# Tuning a minibinder against an FeS cluster biogenesis protein

The target is an FeS cluster biogenesis domain-containing protein from Paenibacillus.

Target sequence: MQITMTDGAVEQIKNKLPAGDGELKLAFDTEDCGCAVTGVPTLWITDRPNKQDVRAEGTPIPVWYDKHHELYFEDRMTLDYEPSRGDFVLKSRGQIYNAKMRLVDKRQQH

Starting minibinder: SRRMIRRYFEIMRRAARFLEKYPSPEDALERLRIAGAVYVEFVEKEPGPSREELERFGRLFEDVYRRVVEIIRRNQ

Structure prediction before any mutation:
């Protein structure tokens, strides 16, 4: 799965996730809704990748995703950032997956 | 919507294809679990799919199921 990050998205992520402080994950959240296809993609900061997580291709900042969630996404997507609204945007040529995507810090406290 | 119906079909077809990418029994069972959740959501959709769409989607799900069974049998 290939993700292109725009310069604005890269800059915004670097501001919130300095190198070495955690991992960036594209999550597909189905637990809160009890749903499948209607689940929502979200950007998470995590402590470490899970054993099922794999790296997306083409990203200047490493992005992990659960290998089983790949079926929800197209092969090529763009991660963009809209500074006027403060939202990340996940899209492809054919659809918008999430136009109001936030970067959520999921790191656990010990 | 017709776009959402099309998305369900795309996802179920991907579930079958991705069994080749991750062919272990553990991964195949997880793929079947996700395919089952997608199937249940499709059947319960409002406004619902047509009878023809339900039959076509059911055949796609059966293909995933049969491929998972083959993977499990091969690794026994």
């Amino acid at each position: 799965m290939q993700i292109t990050m725009t310069d604005g998205a890269v800059e915004q992520i670097k501001n919130k996730l300095p190198a070495g402080d955690g991992e960036l994950k594209l999550a597909f959240d189905t637990e809160d809704c009890g749903c499948a296809v209607t689940g929502v993609p979200t950007l998470w900061i995590t402590d470490r990748p899970n054993k099922q997580d794999v790296r997306a291709e083409g990203t200047p900042i490493p992005v992990w995703y659960d290998k089983h969630h790949e079926l929800y996404f197209e092969d090529r997507m763009t991660l963009d950032y809209e500074p006027s609204r403060g939202d990340f945007v996940l899209k492809s040529r054919g659809q918008i997956y999430n136009a109001k995507m936030r970067l959520v810090d999921k790191r656990q406290q010990h | 919507s017709r776009r959402m119906i099309r998305r369900y079909f795309e996802i179920m077809r991907r579930a079958a294809r991705f069994l080749e990418k991750y062919p272990s029994p553990e991964d195949a069972l997880e793929r079947l679990r996700i395919a089952g959740a997608v199937y249940v959501e499709f059947v319960e959709k409002e406004p619902g799919p047509s009878r023809e769409e339900l039959e076509r989607f059911g055949r796609l799900f059966e293909d995933v199921y049969r491929r998972v069974v083959e993977i499990i049998r091969r690794n026994q």

Every structure and binding outcome here is predicted by computation rather than measured.

## Alanine in place of Asp27

In the starting design, our baseline, Asp27 forms a salt bridge with target Lys67 and a hydrogen bond with His68. What does alanine here do to predicted affinity?

It lowers it. Ala27 only grazes His68, and the likely cost is the missing carboxylate, which made both polar interactions.

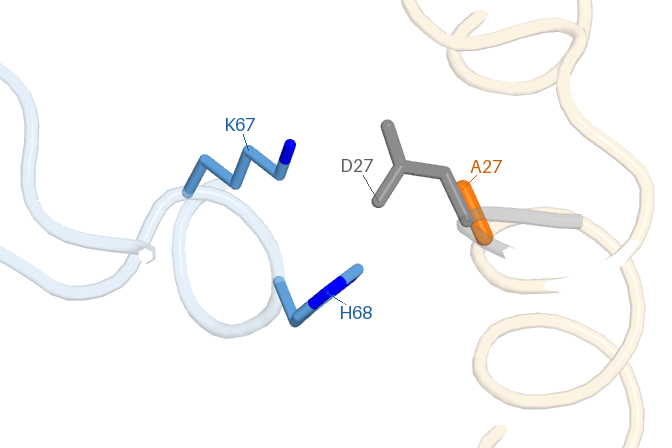
Alanine (orange) in place of binder Asp27 (gray), with target Lys67 and His68 in blue. In every panel, a dashed line is a polar contact in that particular model; some don't hold up in repeat predictions, and the text doesn't count them.

## Tyrosine in place of Phe18

Binder Phe18 rests against target Glu70 and Leu71. Does tyrosine reduce predicted binding?

No, binding roughly holds. Tyr18 touches the same residues, so its hydroxyl seems to add little. The baseline keeps phenylalanine.

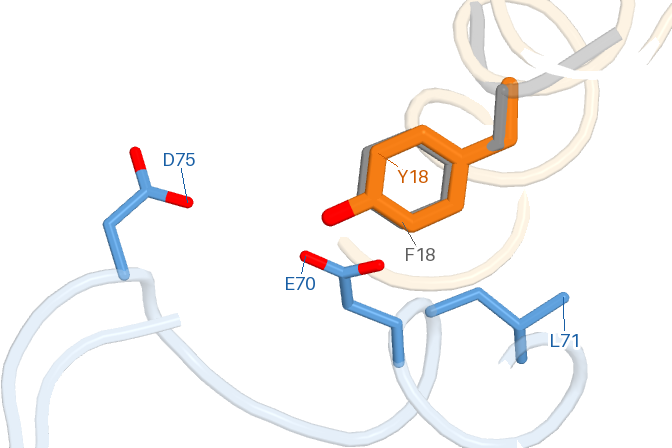
Tyrosine in place of Phe18, with target Glu70, Leu71 and Asp75.

## Arginine in place of Tyr8

Tyr8, in the binder's first helix, leans on target Val37. Does arginine help or hurt?

It hurts predicted binding. Arg8 finds no lasting contact, and neighboring binder Arg7 also leaves Val37. A flexible, charged side chain probably covers valine less well than a ring does.

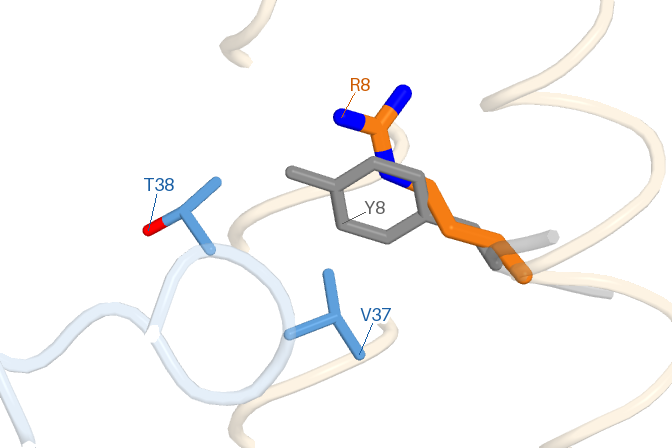
Arginine in place of Tyr8, with target Val37 and Thr38.

## Glutamate in place of Arg14

Binder Arg14 hydrogen-bonds to the backbone of target Leu71 and Phe73. What does glutamate do to modelled affinity?

It lowers it sharply. Glu14 still touches Leu71, but those bonds disappear, as does binder Glu41's bond to the target Thr38 backbone. The likely reason is that arginine can donate hydrogen bonds to carbonyl oxygens, while glutamate cannot.

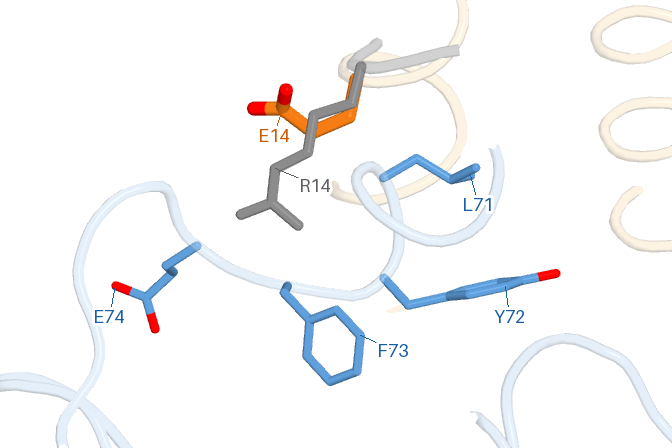
Glutamate in place of Arg14, with target Leu71 through Glu74.

## Isoleucine in place of Arg7

Binder Arg7 lies against target Val37 and Tyr97 and hydrogen-bonds to the Tyr72 backbone. Does isoleucine reduce predicted binding?

Yes, it does. Ile7 merely brushes target Val37 and Gln95, and binder Ile11 loses target Tyr72. Isoleucine seems to lack the reach and polar tip this position uses.

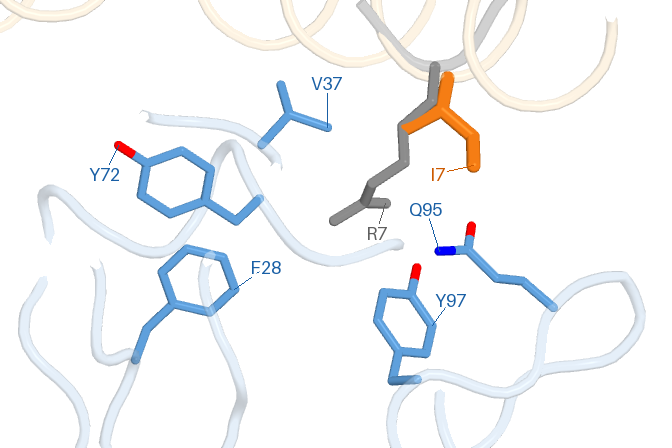
Isoleucine in place of Arg7, with target Val37, Tyr72, Gln95 and Tyr97.

## Glutamate in place of Ile11, valine in place of Ile34

Binder Ile11 touches target Val37 and Tyr72, while binder Ile34 meets target His68 and Leu71. Do glutamate and valine help or hurt?

They hurt badly in the prediction, which yields no reliable bound arrangement. Burying a charge among hydrophobic residues is a plausible cause, though neither mutation is tested alone.

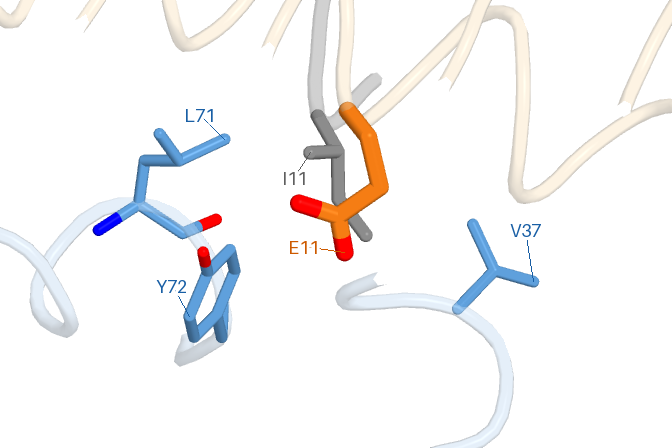
Glutamate in place of Ile11, with target Val37, Leu71 and Tyr72.

## Aspartate in place of Glu30

Glu30, in the binder's second helix, sits against target His68. What does the shorter aspartate do to predicted affinity?

It lowers it greatly. Asp30 gains a hydrogen bond to His68, but binder Asp27 loses its own, and binder Glu41 releases the target Thr38 backbone. The new bond may come at the expense of the wider fit.

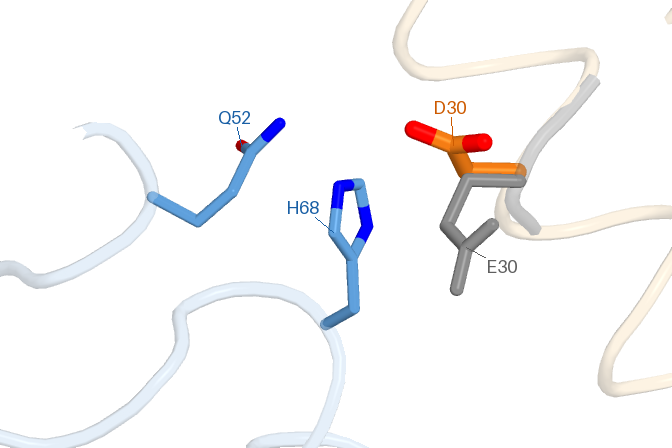
Aspartate in place of Glu30, with target Gln52 and His68.

## Proline in place of Arg7, glutamate in place of Lys21

Binder Arg7 contacts target Val37, Tyr72 and Tyr97, and binder Lys21 forms a salt bridge with target Glu70. Do proline and glutamate reduce predicted binding?

Yes, severely. Pro7 hardly reaches Val37, and Glu21 has no stable partner. Proline may distort the helix and Glu21 may repel Glu70, but their effects cannot be separated.

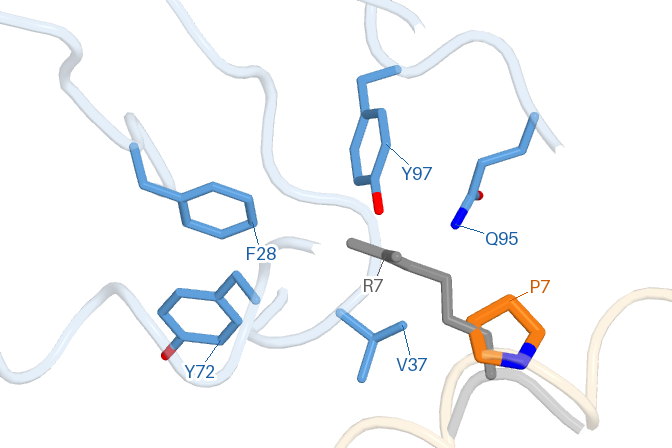
Proline in place of Arg7, with target Val37, Tyr72 and Tyr97.

## Tyrosine in place of Phe18, isoleucine in place of Glu41

Binder Phe18 touches target Glu70 and Leu71, while binder Glu41 hydrogen-bonds to the target's loop backbone at Ala36, Val37 and Thr38. Do tyrosine and isoleucine help or hurt?

They hurt modelled binding. Tyr18 keeps its contacts, but Ile41 touches only target Cys35. Since tyrosine alone is about neutral, the lost loop bonds are the likelier cause.

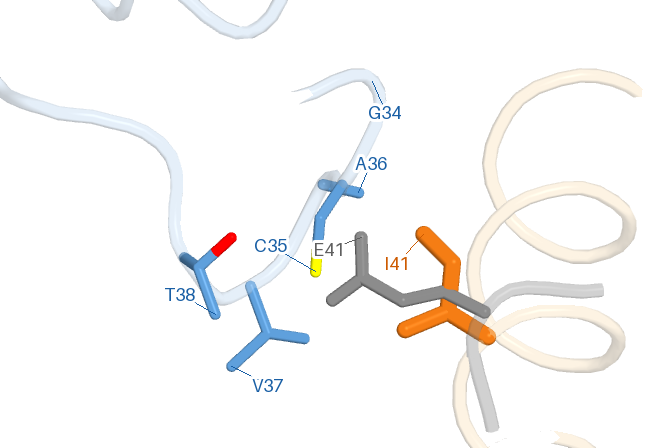
Isoleucine in place of Glu41, with target Gly34 through Thr38.

## Asparagine in place of Tyr8, alanine in place of Arg14

Binder Tyr8 covers target Val37, and binder Arg14 holds the target backbone at Leu71 and Phe73. What do asparagine and alanine do to predicted affinity?

They lower it steeply, leaving no dependable model of the complex. These smaller side chains probably give up both packing and hydrogen bonds, though each one's share is unknown.

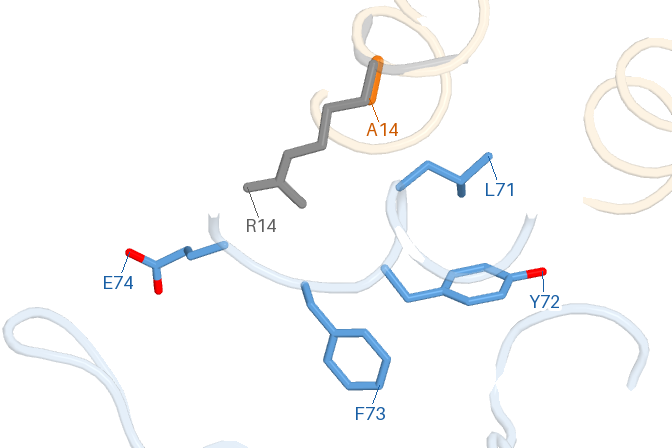
Alanine in place of Arg14, with target Leu71 through Glu74.

## Valine in place of Ile11, alanine in place of Pro49

Binder Ile11 nestles against target Val37 and Tyr72, while Pro49, in a binder loop, makes no lasting contact. Do valine and alanine reduce predicted binding?

No, they increase it, and this variant becomes the baseline. Val11 keeps both partners and adds target Leu71, while binder Arg7 moves its backbone bond from Tyr72 to Val37. Valine may fit more snugly, although Ala49, which also stays off the target, could contribute indirectly.

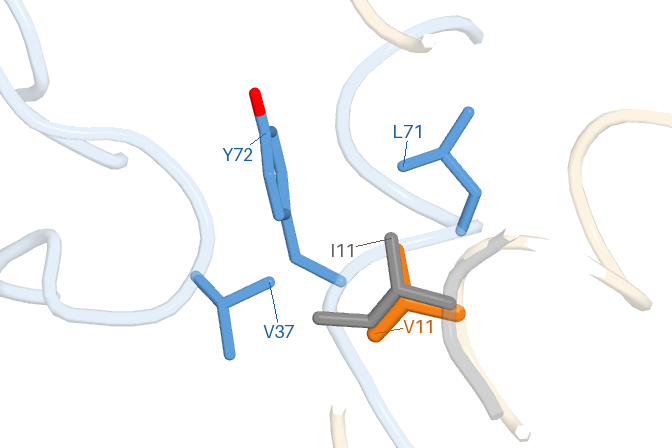
Valine in place of Ile11, with target Val37, Leu71 and Tyr72.

## Glutamine in place of Arg31

In this baseline, binder Arg31 rests on target Leu71. Does glutamine help or hurt?

It helps predicted binding greatly and joins the baseline. Gln31 only skims target His68 and Leu71, while binder Phe18 shifts from target Glu70 and Leu71 to Lys67 and His68. Similar shifts occur in losing variants, so the contacts don't explain the gain. Removing a positive charge near Lys67 and His68 may play a part.

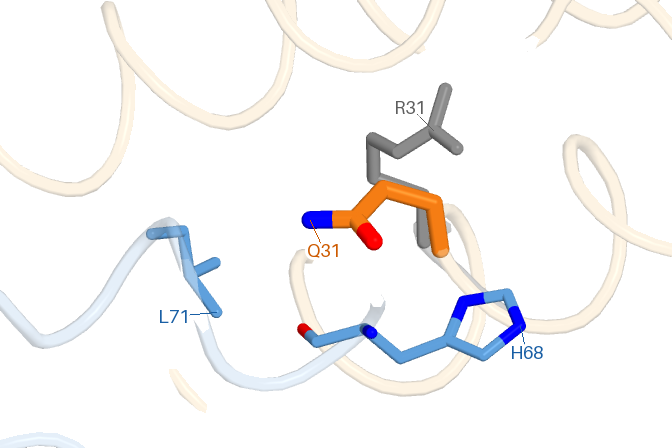
Glutamine in place of Arg31, with target His68 and Leu71.

## Glutamate in place of Asp27, leucine in place of Val38

Binder Asp27 pairs with target Lys67 and His68, and binder Val38 touches target Val37. What do the longer glutamate and leucine do to expected affinity?

They lower it. Glu27 keeps the salt bridge but loses the His68 bond, Leu38 only grazes target Ala36 and Val37, and binder Val11 loses Val37. Either side chain may be too long for its space.

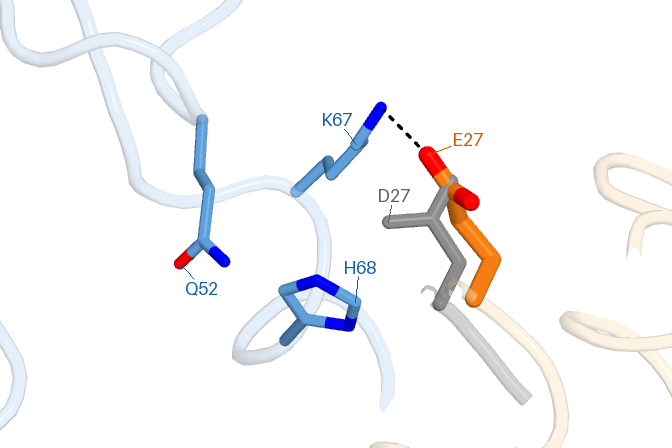
Glutamate in place of Asp27, with target Gln52, Lys67 and His68.

## Phenylalanine in place of Glu41

Binder Glu41 hydrogen-bonds to the target backbone from Ala36 to Thr38, and now to the Thr38 side chain too. Does phenylalanine reduce predicted binding?

Yes, it does. Phe41 leans on Ala36 but makes none of those bonds. As with isoleucine, a hydrophobic group seems a poor substitute for a carboxylate facing backbone NH groups.

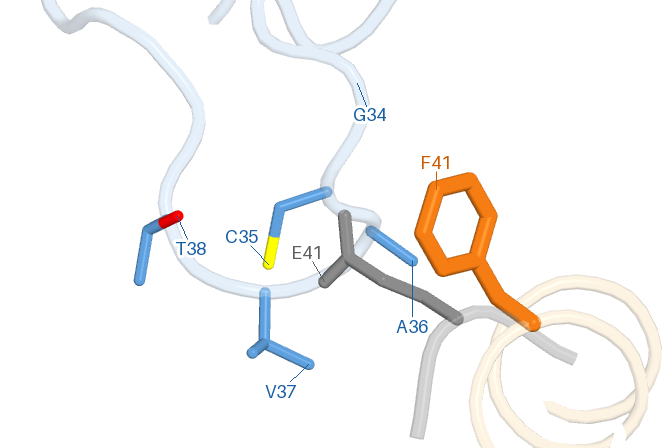
Phenylalanine in place of Glu41, with target Gly34 through Thr38.

## Isoleucine in place of Val11, lysine in place of Tyr22

Binder Val11 contacts target Val37, Leu71 and Tyr72, while Tyr22, in a binder loop, lies against target Lys67. Do isoleucine and lysine help or hurt?

They hurt predicted binding. Ile11 keeps the same partners, but Lys22 makes no lasting contact, and binder Phe18 leaves target Lys67 and His68. Repulsion between the lysines is plausible, though extra bulk at position 11 may also matter.

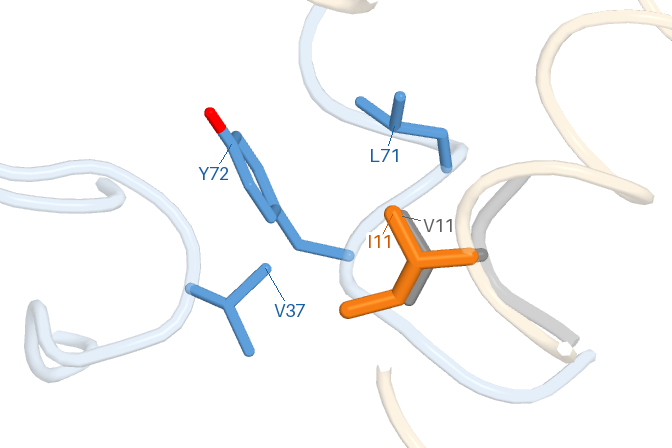
Isoleucine in place of Val11, with target Val37, Leu71 and Tyr72.

## Histidine in place of Arg7, glutamate in place of Arg14

Binder Arg7 now hydrogen-bonds to target Gln95, and binder Arg14 still holds the target backbone at Leu71 and Phe73. What do histidine and glutamate do to computed affinity?

They lower it. His7 makes only glancing contacts, Glu14 loses the backbone bonds, and binder Val11 and Ile34 leave target Tyr72. Glu14 hurts on its own in the starting design, so it probably contributes here.

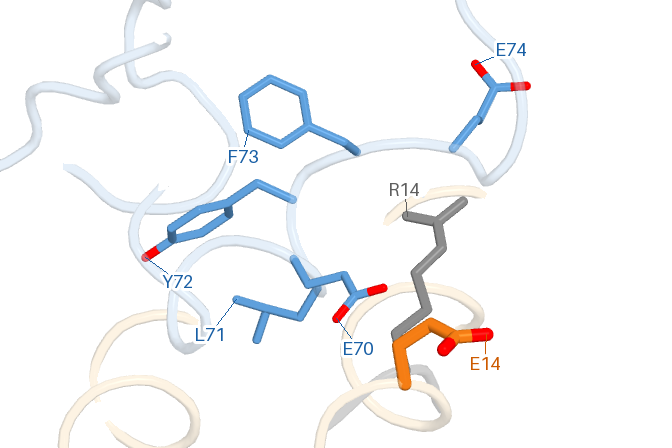
Glutamate in place of Arg14, with target Glu70 through Glu74.

## What this target wants from a binder

The best design carries valine in place of Ile11, glutamine in place of Arg31 and alanine in place of Pro49. It is predicted to bind far better than the start, with a confidently modelled interface.

Final sequence: SRRMIRRYFEVMRRAARFLEKYPSPEDALEQLRIAGAVYVEFVEKEPGASREELERFGRLFEDVYRRVVEIIRRNQ

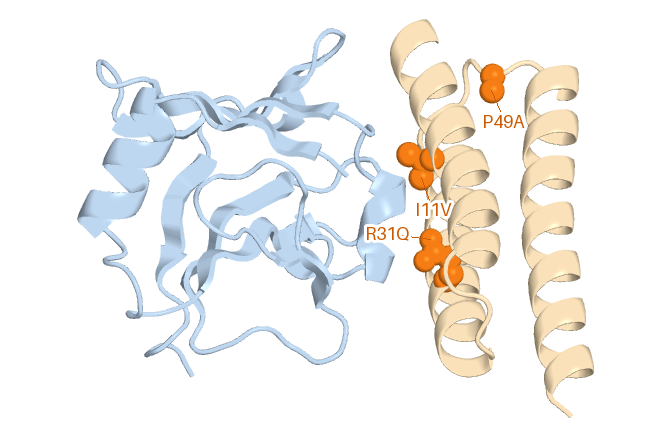
The final complex, with the target pale blue, the binder pale orange and the mutated side chains as orange spheres.

The predictions favor a hydrophobic center over target Val37, Leu71 and Tyr72, supplied by binder Tyr8, Val11, Ile34 and Val38. Around it, they favor polar side chains matched to the target's exposed backbone: Arg14 as a hydrogen-bond donor and Glu41 as an acceptor. Binder position 7 does best with arginine's long reach.

Along the target helix bearing Lys67, His68 and Glu70, the preferred binder residues are Asp27 and Lys21 for salt bridges, aromatic rings at 18 and 22, glutamate rather than aspartate at 30, and neutral glutamine rather than arginine at 31.

The predictions argue against arginine at 8, isoleucine at 7, glutamate at 14, alanine at 27 and hydrophobic residues at 41. Less directly, paired mutations warn against proline at 7, negative charge at 11 or 21, positive charge at 22, and longer side chains at 27 and 38.